# Shaping a minibinder against ThsB

The target is a TIR-like domain protein, ThsB, from the bacterial Thoeris system of defence against phages. Its binding site combines helices, strands and loops, with hydrophobic patches among charged residues.

Target sequence: MATVRRKCFISYHHADQDAVNRFIRDFDHEADCFIARGLGEEMSPDIIQSTDTSYVMRRIRERFLKDSTVTIVLLGACTWARRYVDWEIQASLRQGEYTVPNGLLGIKLPSYAGKFPNRFNLNLRSEGEDDCYARHREYPETTSSLVQSIENAYQRRNTHRHLITNPRDRMSYNRQC

The starting design, a helical minibinder of 78 residues: NLDDFTEEEREVLRQLEEQGIIDIEDDAEALRLFKIFMDAVAEDPDGAQLSQEDLVDIFERILQQYRLGKVIRERRRQ

The predicted pose of the binder on its target:
Amino acid sequence: MATVRRKCFISYHHADQDAVNRFIRDFDHEADCFIARGLGEEMSPDIIQSTDTSYVMRRIRERFLKDSTVTIVLLGACTWARRYVDWEIQASLRQGEYTVPNGLLGIKLPSYAGKFPNRFNLNLRSEGEDDCYARHREYPETTSSLVQSIENAYQRRNTHRHLITNPRDRMSYNRQC
Amino acid sequence: NLDDFTEEEREVLRQLEEQGIIDIEDDAEALRLFKIFMDAVAEDPDGAQLSQEDLVDIFERILQQYRLGKVIRERRRQ
Repeated sequence: MATVRRKCFISYHHADQDAVNRFIRDFDHEADCFIARGLGEEMSPDIIQSTDTSYVMRRIRERFLKDSTVTIVLLGACTWARRYVDWEIQASLRQGEYTVPNGLLGIKLPSYAGKFPNRFNLNLRSEGEDDCYARHREYPETTSSLVQSIENAYQRRNTHRHLITNPRDRMSYNRQC
Repeated sequence: NLDDFTEEEREVLRQLEEQGIIDIEDDAEALRLFKIFMDAVAEDPDGAQLSQEDLVDIFERILQQYRLGKVIRERRRQ
């Protein structure tokens, strides 16, 4: 079976920026495990000039979440406490007649301290089911492990979407970490 | 240079630095992006409704995605 690189949206806490950069260099640049989605200078014109939080989130969703099929949450010490991580997971799990949710994969960074974002947790256990929608892994030691984890999360958007738990309420405030 | 910012803009910058989002002394590019953002806020009729916390959160998000995009683009050049 030919391996296809999946387009992945990366959700993370700014405090983990150095570890995230390492992850991208190791697994996107060196190993071609996935196609990371993000903006450098291309993001600045239309998003930097927006003053509407709802507009900013919608533009990120339309430009990068919609173009991706898997959302990778890179889990550091305080990722669980950031409201925009909750909002990005919520947007990733949106589904409807014409909307297929993103696969949801958590990857623990070296700084991970034992807590998942609450919305991620809601998708690690489905009542009455042996399985769940989200997947999580330790920091990958091999490229094949990461590729398999991404592909598993990708396939679950089609096979396990009935297990998604995605309440309309979202974090209004960052939590103290 | 902080003299280029209003008092309100400097307070947002202090909050960004306190939260570890920028380093005022070492990140000239982040300051440049912040100035562009705050100029847009000043010109938007709805910008005056944004709290300092709103401005911090919006800019954090923008800067985070900008930094991620730079790392991704780094590969395409090298």

None of these binders has been made or assayed, so all structures and outcomes are computed. Each mutant is built on the working design, the best so far, and compared with it.

## Helix 3 and the binder's loops

Binder Ile21 rests against target His14, while binder Val71 touches target Asn21 and Ile24 and makes a backbone hydrogen bond to His29. What do I21S and V71N do to binding?

Result: They impair predicted binding. The mutant has no reliable pose, but trading two hydrophobic side chains for polar ones may weaken packing.

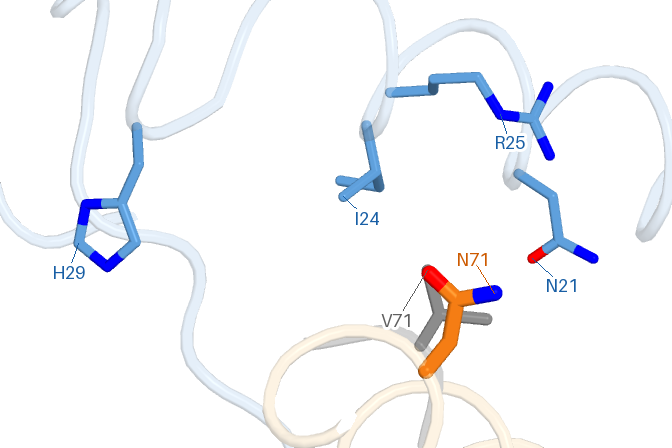
V71N beside target Asn21, Ile24, Arg25 and His29, with the old side chain gray, the new one orange and target residues blue. Here and below, any dashes link polar atoms that lie close in one sampled model; only those that persist from model to model count as bonds in the text.

Binder Tyr66 grazes target Gly40 and Met43, and binder Glu74 forms a salt bridge with target Arg25. With Y66D and E74K, does the binder become less sticky?

Result: Yes, it is predicted to be less sticky. Its placement is uncertain, though lysine could repel the arginine that glutamate attracts.

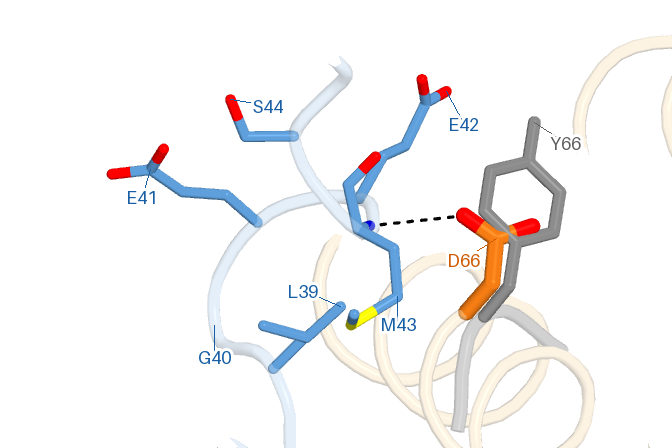
Y66D beside the target stretch from Leu39 to Ser44.

Binder Asp44 hydrogen-bonds to target Thr51, and binder Glu74 pairs with target Arg25. Is D44S with E74K positive, negative or null for affinity?

Result: Negative, by prediction. No dependable pose emerges. The repeated charge reversal is a suspect, although neither mutant isolates it.

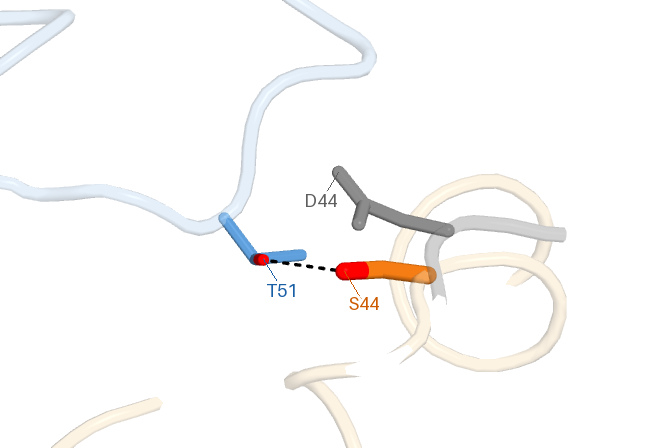
D44S beside target Thr51.

## Around the target's Ile10 and Tyr12

Binder Gln64 lies against target Tyr12 and hydrogen-bonds with it. Binder Arg75 forms salt bridges with target Asp28 and Asp32. How do Q64W and R75Y affect binding?

Result: They impair modelled binding, and the new contacts are unclear. Tryptophan may be too bulky here, and tyrosine cannot replace the positive charge.

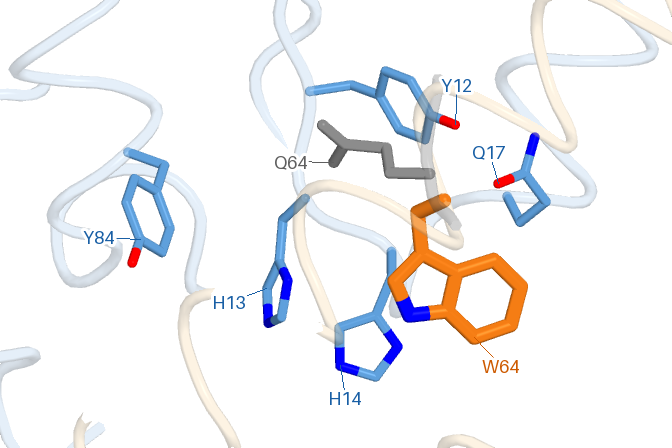
Q64W among target Tyr12, His14, Gln17 and Tyr84.

A turn beyond Gln64, binder Leu68 nestles against target Ile10 and Ile24. Do Q64E and L68F make the binder less sticky?

Result: Yes, far less sticky in the prediction, with no convincing pose. A partly buried charge or an oversized ring could be responsible.

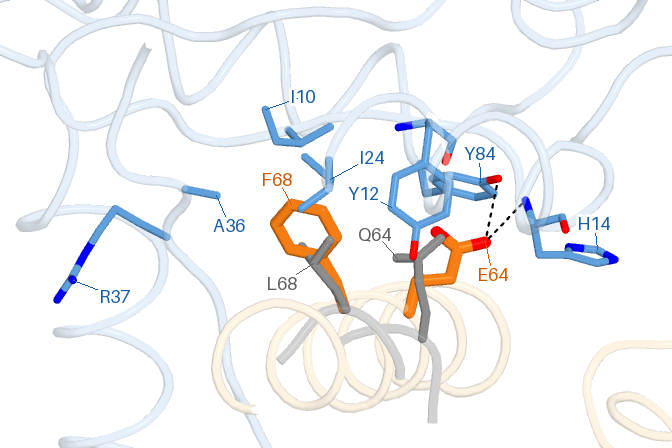
Q64E and L68F near target Ile10, Tyr12, Ile24 and Tyr84.

Binder Tyr66 brushes target Gly40 and Met43, while binder Arg67 leans on target Gln17. How would you rate Y66Q with R67N for affinity?

Result: Negative, as computed. Without a trustworthy pose, lost packing from the shorter side chains is only a guess.

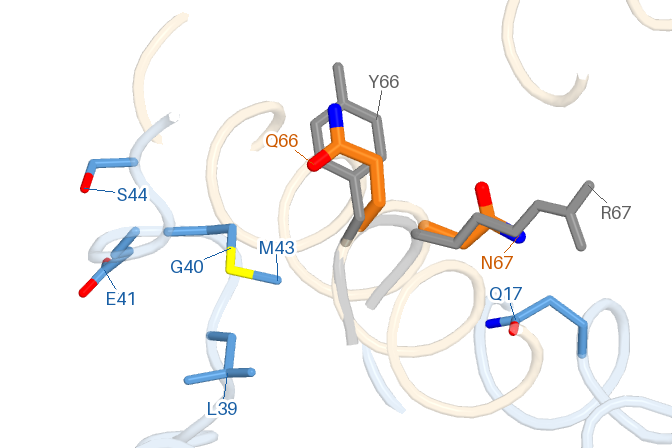
Y66Q and R67N near target Gln17, Gly40 and Met43.

The backbone of binder Gln19, in helix 1, hydrogen-bonds to target His14, and binder Leu68 covers target Ile10 and Ile24. What do Q19V and L68E do to binding?

Result: They greatly impair predicted binding. The pose is unresolved, but pressing a carboxylate against two isoleucines probably costs it water without offering a polar partner.

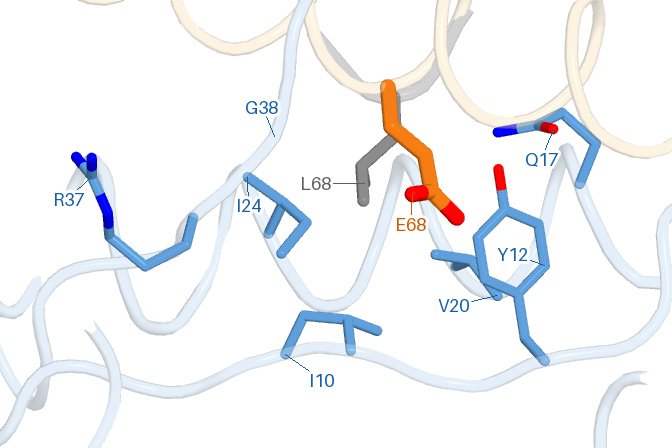
L68E, laid onto the working design's pose, near target Ile10, Tyr12, Val20 and Ile24.

Binder Leu33, in helix 2, only just reaches target Ile48. If L33V accompanies L68E at the target's Ile10 and Ile24 patch, is the binder less sticky?

Result: Yes, it is expected to be far less sticky, again without a reliable pose. Two large losses sharing L68E suggest that this patch needs a hydrophobic partner.

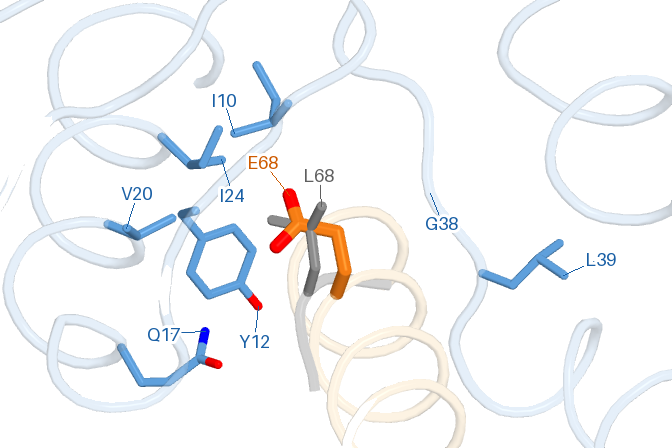
L68E, superimposed on the working design's pose, near target Ile10, Ile24, Gly38 and Leu39.

## The charged patches and nearby loops

Binder Ile21 contacts target His14, and binder Glu74 pairs with target Arg25. Is I21H with E74Q positive, negative or null for affinity?

Result: Negative, the prediction says, and the contacts remain uncertain. Either losing the charge or altering the loop's packing might explain it.

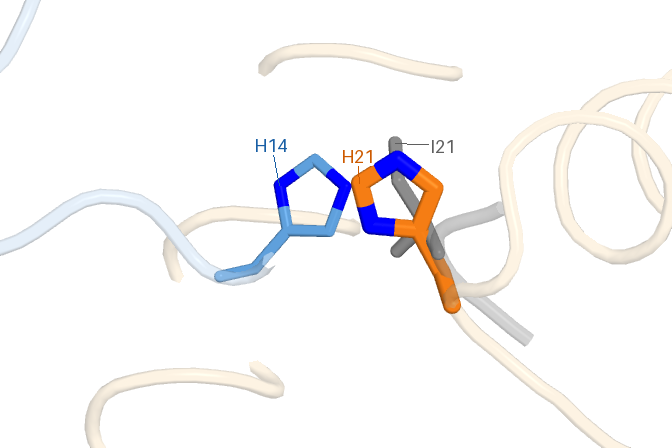
I21H beside target His14.

Binder Arg61, in helix 3, touches target Ile60 and Tyr84 and forms a salt bridge with Glu88. Binder Tyr66 skims target Gly40 and Met43. What do R61A and Y66W do to binding?

Result: They greatly enhance predicted binding, and both enter the working design. The binder shifts, with Ala61 against target Tyr84 and Trp66 against target Leu39 and Gly40. Binder Gln65 gains contact with target Phe64 and a hydrogen bond to the backbone of target Ile10, while binder Glu74 loses its salt bridge. Alanine may let the helix settle while the larger ring engages the loop, but their contributions cannot be separated.

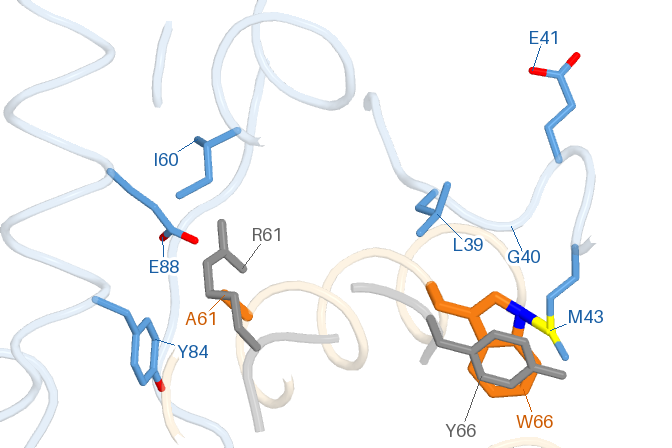
R61A and Y66W with target Leu39, Gly40, Ile60, Tyr84 and Glu88.

Binder Val71 still touches target Asn21 and Ile24, and binder Arg75 now lies along target Arg25, hydrogen-bonding to its backbone. With V71F and R75K, does the binder become less sticky?

Result: Yes, less sticky as modelled. Both new side chains reach target His29, but Lys75 lacks the hydrogen bond and sits near the like charge of target Arg25. Binder Leu68 also loses target Ile24, perhaps displaced by the ring.

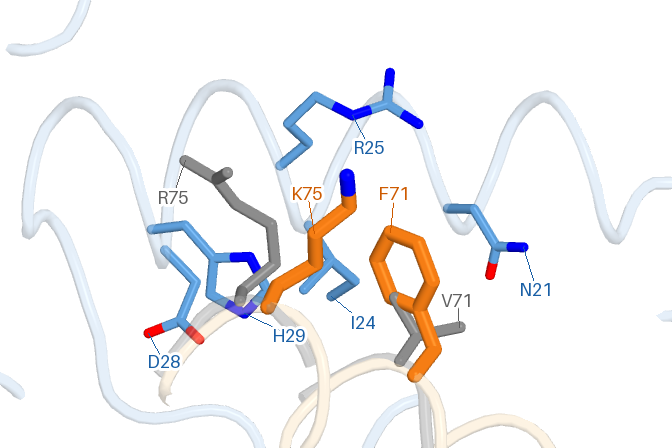
V71F and R75K near target Asn21, Ile24, Arg25 and His29.

Binder Gly20, in a loop, grazes target His14. Binder Asp57, in helix 3, forms salt bridges with target Arg82 and Arg83 and a hydrogen bond with Asn174. How do G20T and D57P rate for affinity?

Result: Strongly negative, by prediction. Thr20 still scarcely meets the target, and Pro57 touches target Arg83 and Trp87 without any of those polar bonds. The missing charge is a likely cause, and proline may also strain the helix.

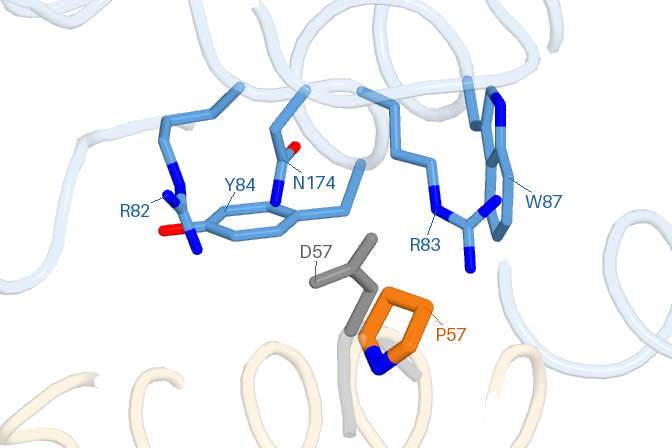
D57P among target Arg82, Arg83, Trp87 and Asn174.

## The contact face of helix 3 and its flanks

Binder Val71 sits on target Asn21 and Ile24, and binder Arg73 on target Gly40 and Glu41. What do V71Q and R73Y do to binding?

Result: They sharply impair computed binding. Gln71 hydrogen-bonds to the backbone of target Asn21 but leaves Ile24, and Tyr73 finds no lasting partner. The new bond apparently cannot repay the lost packing.

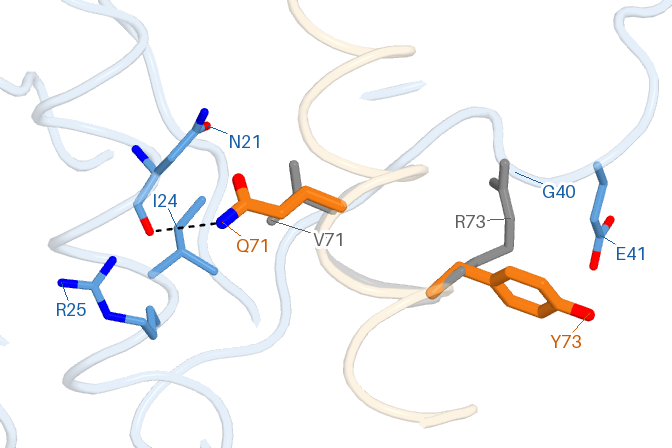
V71Q and R73Y near target Asn21, Ile24, Gly40 and Glu41.

Binder Ala61 meets target Tyr84, and binder Val71 meets target Asn21 and Ile24. Do A61G and V71G leave the binder less sticky?

Result: Yes, far less sticky in the prediction. Neither glycine keeps a steady contact. Removing these side chains probably leaves gaps and loosens the helix.

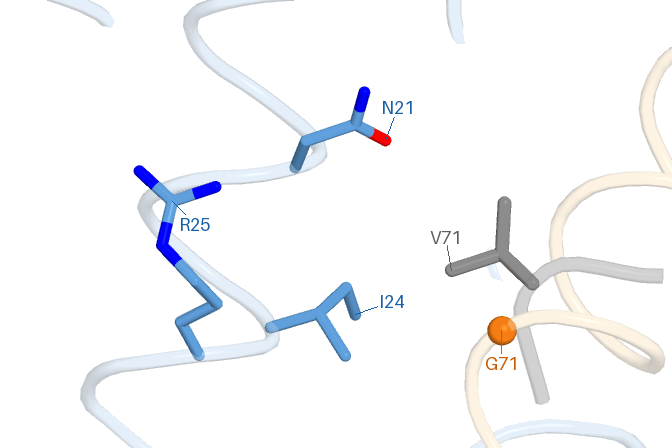
V71G opposite target Asn21, Ile24 and Arg25.

Binder Gln64 hydrogen-bonds with target Tyr12 and Tyr84, while binder Leu68 rests on target Ile10 and Ile24. Is Q64N with L68I positive, negative or null for affinity?

Result: Positive, as predicted affinity rises, and both mutations join the working design. Asn64 keeps the hydrogen bonds, and Ile68 adds target Tyr12 and Gly38 to the leucine's contacts. Binder Arg73 bonds to the backbone of target Leu39, and binder Glu74 regains its salt bridge. Similar chemistry in a different shape seems to fit more closely, though neither mutation is tried alone.

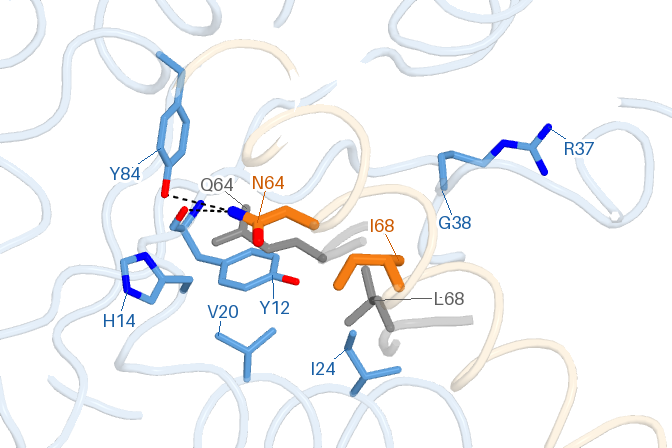
Q64N and L68I among target Tyr12, Ile24, Gly38 and Tyr84.

Binder Gln19 bonds to target His14 through its own backbone, and binder Asp44 now has no steady partner. What do Q19L and D44S do to binding?

Result: They leave predicted binding about unchanged, and neither is kept. Leu19 retains the backbone bond. Ser44 hydrogen-bonds to the backbone of target Gln49 and Ser50, but binder Gln65 and Trp66 lose packing against target Leu39 and Met43, respectively. Gains and losses may cancel.

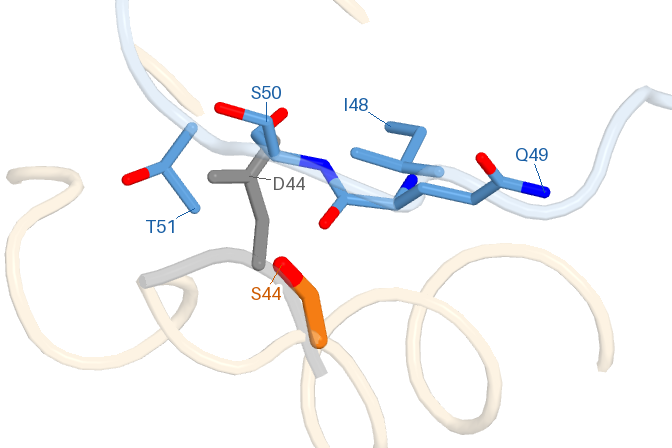
D44S beside target Ile48, Gln49, Ser50 and Thr51.

## The whole interface

The best design carries R61A, Q64N, Y66W and L68I. It is predicted to bind far better than the start, with a confidently modelled interface.

Final sequence: NLDDFTEEEREVLRQLEEQGIIDIEDDAEALRLFKIFMDAVAEDPDGAQLSQEDLVDIFEAILNQWRIGKVIRERRRQ

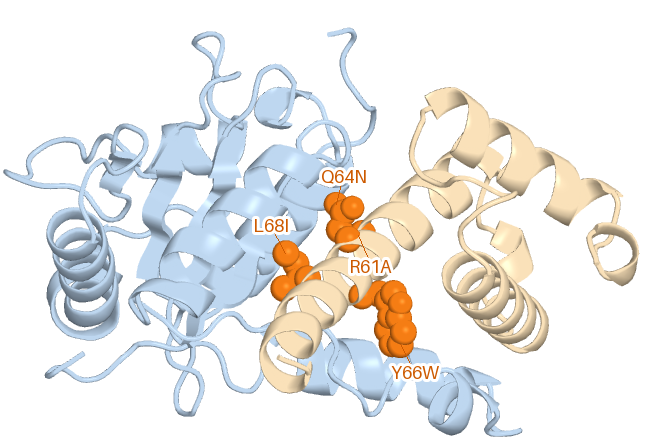
The final complex, with the target pale blue, the binder pale orange and the changed side chains as orange spheres.

The predictions favor an interface carried by binder helix 3, although paired mutations make each position's preference an inference. They favor compact hydrophobic side chains, with alanine at 61 against target Tyr84, isoleucine at 68 against target Ile10 and Ile24, and valine at 71 against target Asn21 and Ile24. Tryptophan at 66 suits the target loop around Met43, and neutral amides at 64 and 65 bond to the target's backbone.

Charges complete the modelled fit. Binder Asp57 and Glu60 face the target's Arg82 and Arg83 patch, binder Glu74 pairs with target Arg25, and binder Arg75 with target Asp32, while binder Arg73 holds the backbone of target Leu39 and Gly40. The predictions argue against bulky rings or negative charge at 64 and 68, smaller polar residues at 66, polar or aromatic residues at 71, loss of the acid at 57 or 74, and glycine or proline along this helix.